Q: The target is the RNA polymerase sigma factor 70 region 4 type 2 domain-containing protein from Mycobacteriaceae.

Target sequence: MVPSGGADQVKGALTQLSGRYRAMIYRSYYLGWTTAQIAADLGIDDDTVKGELHDALCALRAGLRSGAAQA

Starting nanobody, numbered sequentially: QVQLVESGGGLVQAGGSLRLSCAASGSSISSYQMGWYRQAPGKQREVVATSSARGRTNYADSVKGRFTISRDNDKNTVDLQMNNLKPEDTADYYCRAARLDSDGDVLSYWGQGTQVTVSS

Here is the predicted structure of the unmutated complex.
Amino acid sequence: MVPSGGADQVKGALTQLSGRYRAMIYRSYYLGWTTAQIAADLGIDDDTVKGELHDALCALRAGLRSGAAQA
Amino acid sequence: QVQLVESGGGLVQAGGSLRLSCAASGSSISSYQMGWYRQAPGKQREVVATSSARGRTNYADSVKGRFTISRDNDKNTVDLQMNNLKPEDTADYYCRAARLDSDGDVLSYWGQGTQVTVSS
Repeated sequence: MVPSGGADQVKGALTQLSGRYRAMIYRSYYLGWTTAQIAADLGIDDDTVKGELHDALCALRAGLRSGAAQA
Repeated sequence: QVQLVESGGGLVQAGGSLRLSCAASGSSISSYQMGWYRQAPGKQREVVATSSARGRTNYADSVKGRFTISRDNDKNTVDLQMNNLKPEDTADYYCRAARLDSDGDVLSYWGQGTQVTVSS
């Protein structure tokens, strides 16, 4: 369990993401779209969306680790 | 910023084979989803095969087992090997490079196309 500021750390990490990665997280988690639905909307294949989402989540996780270490 | 030039189209007998090549310049294709699309007269352009930047391939059902997409990031090319060709494969074939831009919108580039005609 992260002891302090977990919600603030997530918000901070989200704001540090590139626009591309934040948009992918928004589509997946806030809009609730499947990767297939995102792919159809963007006109690209599902595997490309899965890769972008994976990278976006990796960047978010790295930001959370950095924020926790600095805190 | 990416220019794509297709080659290798032509006239071929049904049952024959043909290899299309797409040469890219201006940027490396290593970060792009690459694909081959086709458009027959009076029809909408349809996807034939894609190769993701991560090495996954996908094919239209009508070409599975007959067509193979291959990318070479070092040569900056993407090829389509077409075997057991059928008259319904007759179309203009187009190369596409696509990726997400910094805002998360799709940025794509198209080649000029190469004609494939399959006679019975």

A: Every structure and binding outcome here is a prediction from a modelled interface, not a measurement.

Q: In CDR2, the binder's Arg56 rests against the target's Asp47. What verdict would you give Arg56Tyr?

A: Neutral; predicted binding is flat, and the starting design remains the parent, the best so far. Tyrosine also rests against Asp47, so this contact seems not to need a positive charge.

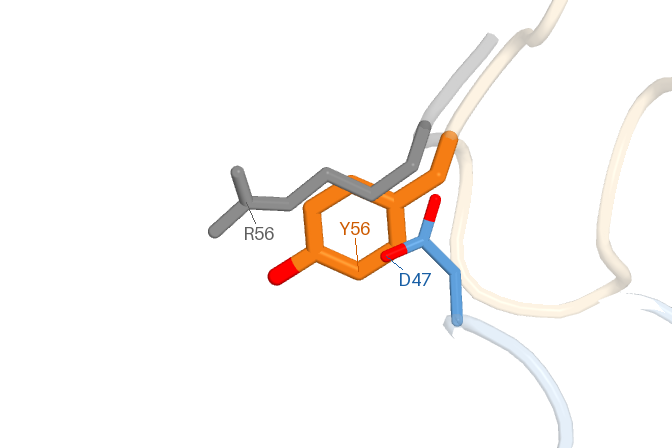
Arg56Tyr beside Asp47, with the old side chain gray, the new one orange and target residues blue. Each close-up shows one of several predicted models, with close polar atoms joined by dashes; only those that persist from model to model count as bonds in the text.

Q: Leu100, in the binder's CDR3, nestles against the target's Arg20, Ile44 and Glu52. Is the Leu100Lys variant a stronger binder than the parent?

A: No, it is predicted to be far weaker, and no reliable bound structure emerges. Lysine probably brings a charge into a partly hydrophobic site, near the positive Arg20.

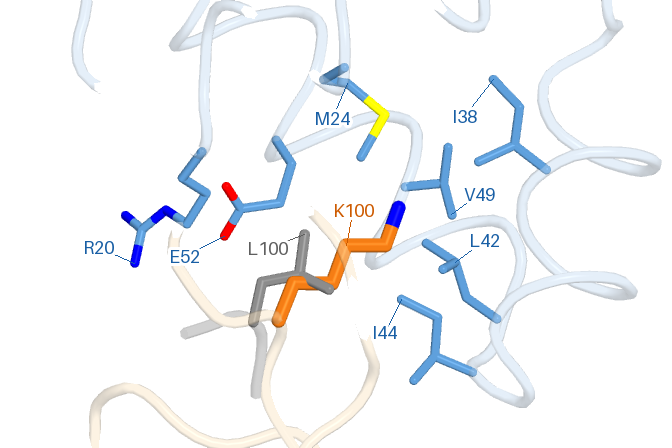
Leu100Lys laid onto the parent's pose, with target residues including Arg20, Leu42, Ile44 and Glu52.

Q: The binder's Asp103, also in CDR3, only grazes the target's Gly19, Arg20 and Ala23. Would you label Asp103Leu a gain, a loss or neutral?

A: Neutral, by prediction. Leucine skims the same residues, probably too lightly for its hydrophobicity to matter.

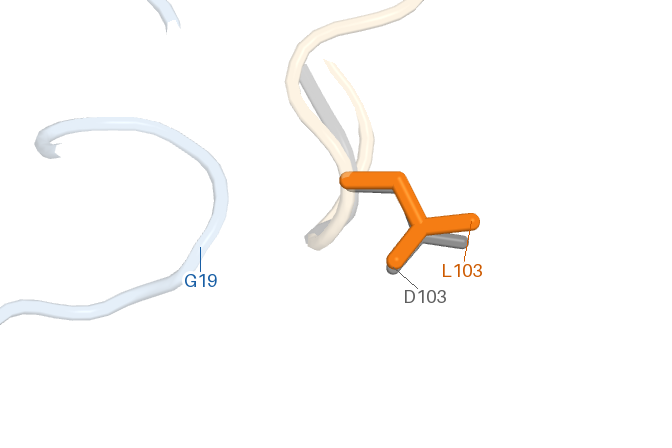
Asp103Leu near the target's Gly19.

Q: Thr50 in the binder's CDR2 hydrogen-bonds to the target's Asp45. Suppose Thr50Asp were introduced. What would happen to binding?

A: It would probably weaken sharply, and the model cannot place the variant with confidence. A hydroxyl can donate a hydrogen bond to Asp45, whereas a second carboxylate would be expected to repel it.

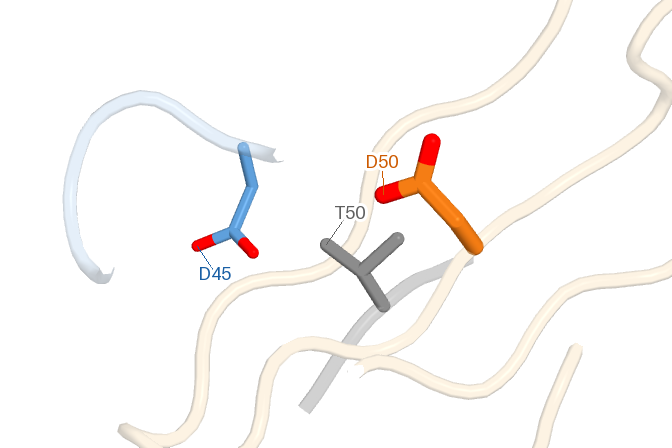
Thr50Asp with the target's Asp45.

Q: The binder's Arg54, in CDR2, lies against the target's Gly51 and forms a salt bridge with Asp55. Its Gly104, in CDR3, makes a backbone hydrogen bond to the target's Arg27. Does Arg54Lys+Gly104Tyr hurt binding?

A: Yes, it hurts predicted binding badly, leaving no dependable pose. Lysine keeps the charge but lacks arginine's reach, while tyrosine may crowd the target's helix. Either or both could be responsible.

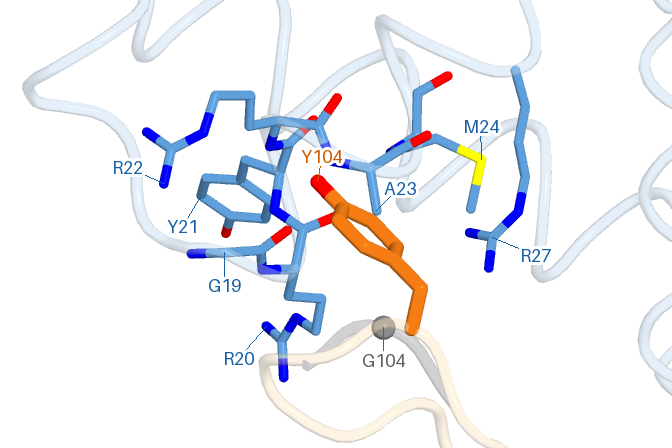
Gly104Tyr laid onto the parent's pose, with target residues including Arg20, Ala23, Met24 and Arg27.

Q: What verdict would you give Gly104Ala alone, at the binder glycine whose backbone bonds to the target's Arg27?

A: Unfavourable; predicted binding goes down, and the pose becomes uncertain. Since even a methyl group carries a cost, the loop probably needs either glycine's small size or the backbone angles it allows.

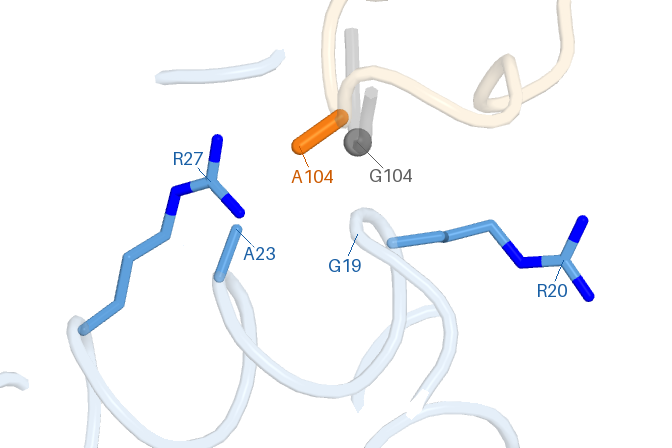
Gly104Ala with the target's Gly19, Arg20, Ala23 and Arg27.

Q: Val106 in the binder's CDR3 sits against the target's Leu42 and Ile44. Is Val106Asn a stronger binder than the parent?

A: No, it is predicted to be weaker, with no trustworthy pose. Asparagine lacks valine's compact, beta-branched shape and its methyl groups, so it may fit poorly beside these hydrophobic residues.

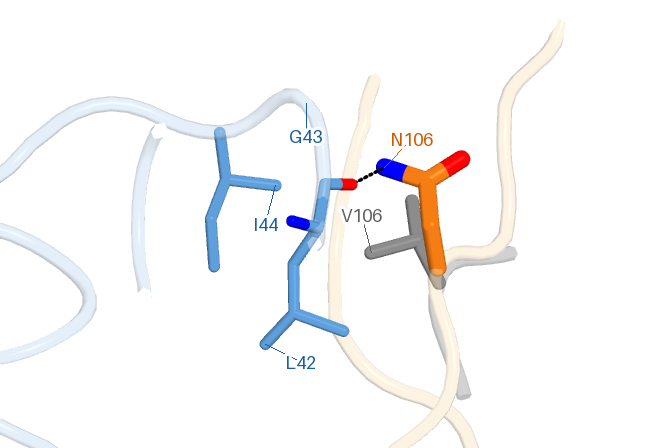
Val106Asn with the target's Leu42, Gly43 and Ile44.

Q: Back at the binder's Asp103, which brushes the target's Gly19, Arg20 and Ala23, is Asp103Glu a gain, a loss or neutral?

A: Neutral in the prediction. The longer acid makes the same glancing contacts and apparently finds no new partner.

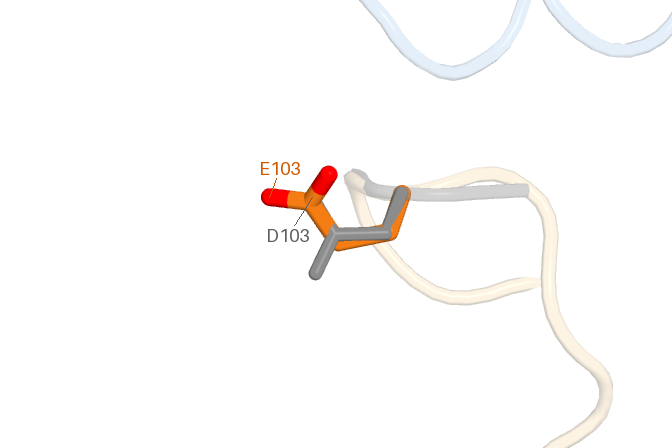
Asp103Glu, with no target residue close enough to be drawn.

Q: The binder's Asn58, in CDR2, hydrogen-bonds to the target's Asp47, and the backbone of its Gly104 to the target's Arg27. Suppose Asn58Asp+Gly104Arg were introduced. What would happen?

A: Binding would probably fall steeply, and no convincing complex forms. Aspartate would face another acid, while arginine would add bulk and positive charge near the target's arginines. The alanine result makes position 104 suspect, but the two effects cannot be separated.

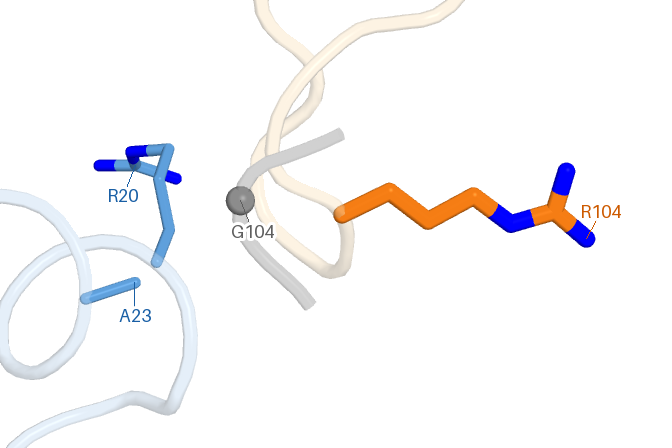
Gly104Arg with the target's Arg20 and Ala23.

Q: Ser52 in the binder's CDR2 makes only faint contact with the target's Asp45, Asp47 and Thr48. Does Ser52Asn hurt binding?

A: No, it greatly helps predicted binding, and this variant becomes the parent. Asparagine lies against Asp45 and hydrogen-bonds to both Asp45 and Asp47, probably because its amide reaches farther than serine's hydroxyl and can donate two bonds. The gain comes despite lost hydrogen bonds from the binder's Gln33 to the target's Thr48, and from its Thr50 to Asp45.

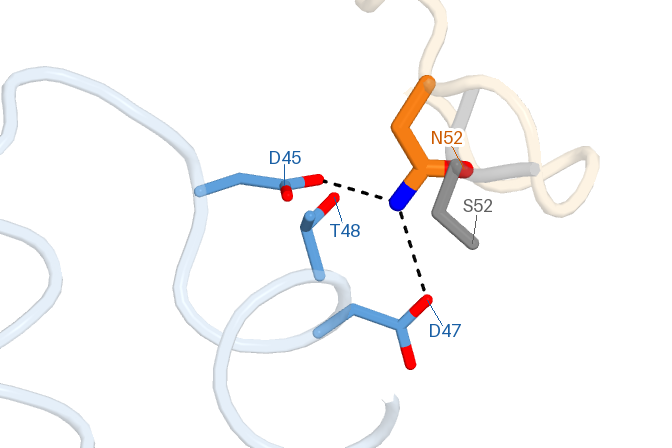
Ser52Asn with the target's Asp45, Asp47 and Thr48.

Q: On this parent, what verdict would you give Val106Thr, where the binder's valine leans on the target's Leu42 and Ile44?

A: Favourable; predicted binding goes up, and the substitution is carried forward. Threonine hydrogen-bonds to the backbone of Leu42. Unlike asparagine, it keeps valine's branched shape, which likely lets it add a polar contact while still fitting the site.

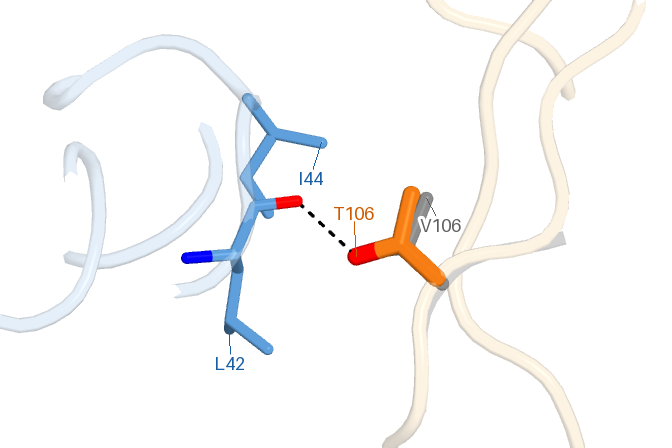
Val106Thr with the target's Leu42 and Ile44.

Q: The binder's Arg56 now forms a salt bridge with the target's Asp47 as well as resting on it. Its Asp101, in CDR3, scarcely reaches the target's Arg20. Is Arg56Thr+Asp101Tyr a stronger binder than the parent?

A: No, it is computed to be much weaker, without a reliable pose. Threonine may be too short to reach Asp47, and tyrosine could disturb CDR3 or remove a helpful negative charge near Arg20. Neither is tried alone, so the cause stays open.

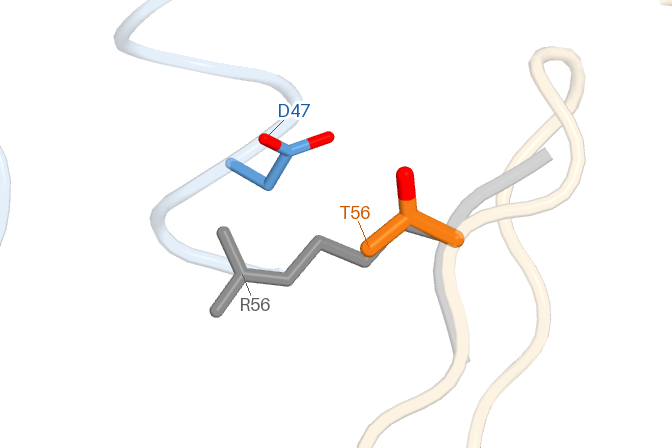
Arg56Thr laid onto the parent's pose, with the target's Asp47.

Q: Ser102 in the binder's CDR3 shares a backbone-to-backbone hydrogen bond with the target's Arg20. Would you label Ser102Asn a gain, a loss or neutral?

A: Neutral, as modelled. The bond persists, presumably because it involves neither side chain.

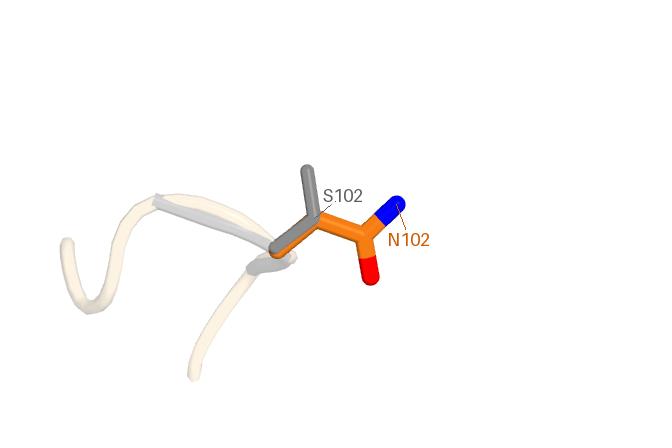
Ser102Asn, with no target residue near enough to be shown.

Q: Suppose Asp103Ser were introduced, where the binder's aspartate lightly touches the target's Gly19, Arg20 and Ala23. What would happen to binding?

A: Probably little change at all. Serine keeps the same marginal contacts. With leucine, glutamate and serine all tolerated, neither size nor charge seems to matter much here.

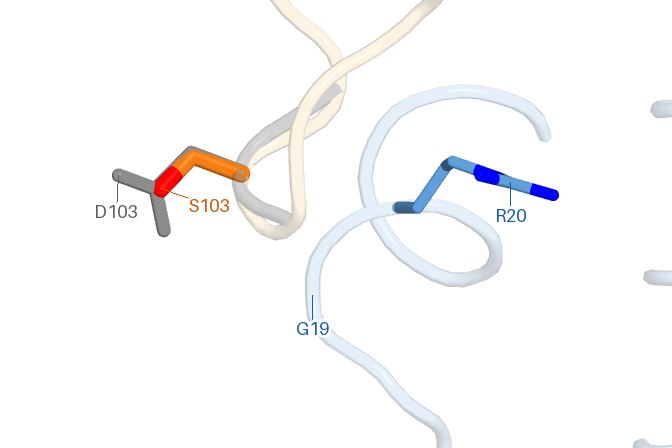
Asp103Ser near the target's Gly19 and Arg20.

Q: The binder's Asn52 lies against the target's Asp45 and hydrogen-bonds to it and to Asp47. Does Asn52Ser hurt binding?

A: Yes, it hurts predicted binding, so asparagine stays. Serine only grazes Asp45 and Thr48. The binder's Gln33 and Thr50 recover their hydrogen bonds to those target residues, but its Leu100 loses a backbone bond to the target's Arg20. This suggests that bridging both aspartates is worth more than the recovered bonds.

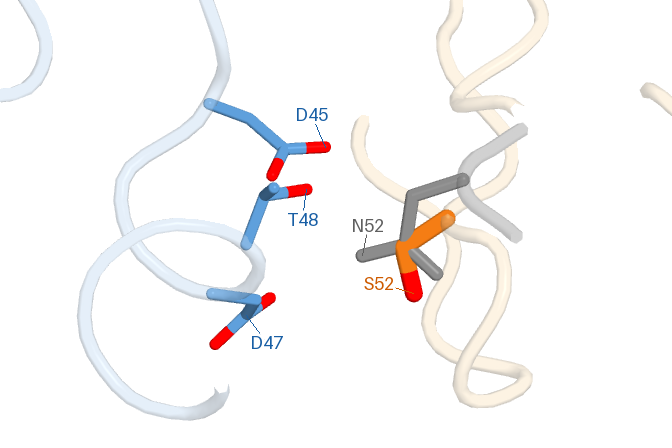
Asn52Ser with the target's Asp45, Asp47 and Thr48.

Q: Arg96, at the base of the binder's CDR3, hydrogen-bonds to the backbone of the target's Gly43. What verdict would you give Arg96Ile?

A: Strongly unfavourable; predicted binding drops a long way, and the model settles on no clear pose. Isoleucine's short hydrocarbon side chain cannot make that bond, which may help anchor the binder to this target loop.

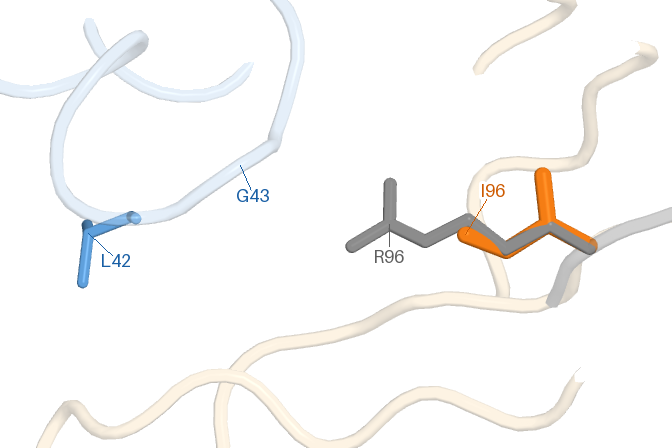
Arg96Ile laid onto the parent's pose, with the target's Leu42 and Gly43.

Q: Gln33 in the binder's CDR1 presses against the target's Ile44 and Asp45 and hydrogen-bonds to the backbone of Asp45. The binder's Asp103 still skims the target's Gly19, Arg20 and Ala23. Is Gln33Met+Asp103Glu a stronger binder than the parent?

A: Yes, it is predicted to be stronger, and both substitutions pass into the new parent. Methionine gives up the hydrogen bond but stays against Ile44 and Asp45, while glutamate remains peripheral. Asp103Glu alone is neutral on the starting design, so methionine is the likelier source of the gain, perhaps because a flexible, nonpolar side chain suits Ile44 better.

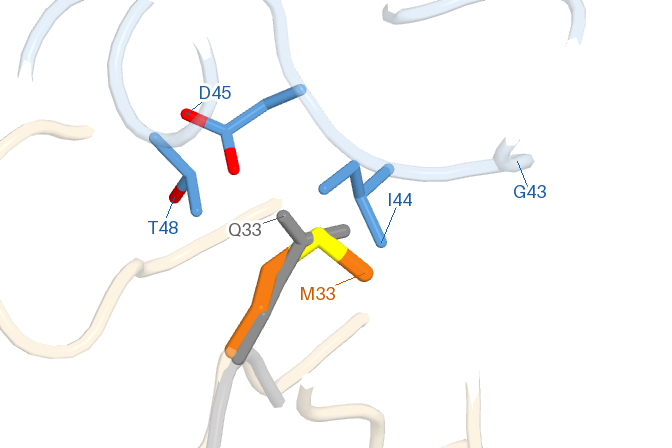
Gln33Met with the target's Gly43, Ile44, Asp45 and Thr48.

Q: Is Ser102Gly a gain, a loss or neutral, given that the binder's serine bonds to the target's Arg20 backbone to backbone?

A: Neutral, according to the model. The hydrogen bond survives with no side chain at all, which agrees with the asparagine result.

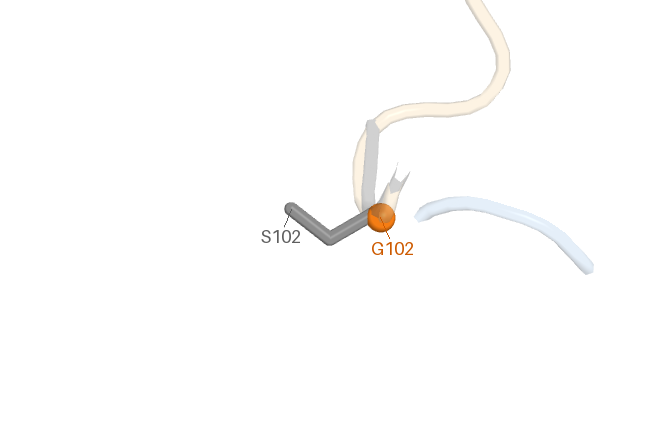
Ser102Gly, with no target residue within drawing distance.

Q: Suppose Arg56Lys were introduced, where the binder's arginine rests on the target's Asp47 and forms a salt bridge with it. What would happen to binding?

A: Probably very little, so the parent is kept. Lysine stays against Asp47 without the salt bridge. As with tyrosine, a side chain large enough to keep the contact appears sufficient.

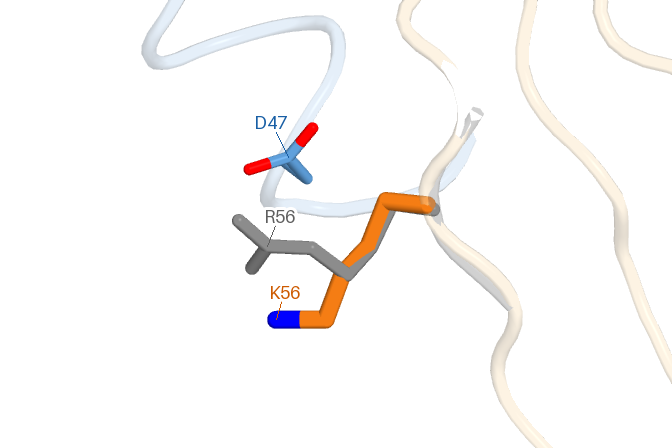
Arg56Lys beside the target's Asp47.

Q: Which design comes out best overall?

A: The one carrying Gln33Met+Ser52Asn+Asp103Glu+Val106Thr. It is predicted to bind far better than the starting nanobody, with a confidently modelled interface.

Final sequence: QVQLVESGGGLVQAGGSLRLSCAASGSSISSYMMGWYRQAPGKQREVVATSNARGRTNYADSVKGRFTISRDNDKNTVDLQMNNLKPEDTADYYCRAARLDSEGDTLSYWGQGTQVTVSS

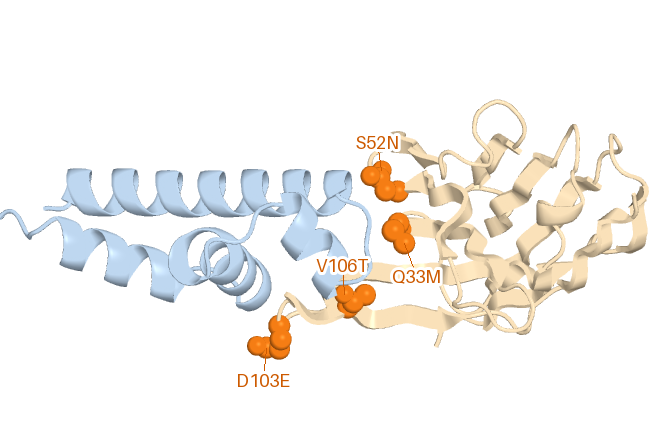
The whole final complex, with the target pale blue, the binder pale orange and the side chains that differ from the start as orange spheres.

Q: What does this target want from a binder?

A: Opposite the target's Asp45 and Asp47, the predictions favour hydrogen-bond donors and positive charge in CDR2. The binder's Asn52 brings the largest gain and bridges both acids, while its Arg54 and Arg56 form salt bridges with Asp47 in the final model.

Along the target's Leu42, Gly43 and Ile44, they favour nonpolar packing together with bonds to the target's backbone. The binder's Leu100 and, with less direct evidence, Met33 supply the packing. Its Arg96 donates a bond to Gly43, and its small, branched Thr106 bonds to Leu42.

At the target's Arg20 and Arg27, the shape of CDR3 seems to matter most. Binder positions 100, 102 and 104 bond through their backbones, with glycine preferred at 104, and the binder's Asp105 adds a salt bridge to Arg27. Positions 102 and 103 accept varied side chains, and 56 accepts tyrosine or lysine.

The predictions argue against an acid at binder position 50, lysine at 100, isoleucine at 96, asparagine at 106 and even a small side chain at 104. Lysine at 54, threonine at 56, aspartate at 58 and tyrosine at 101 also call for caution, though each appears only within a losing pair.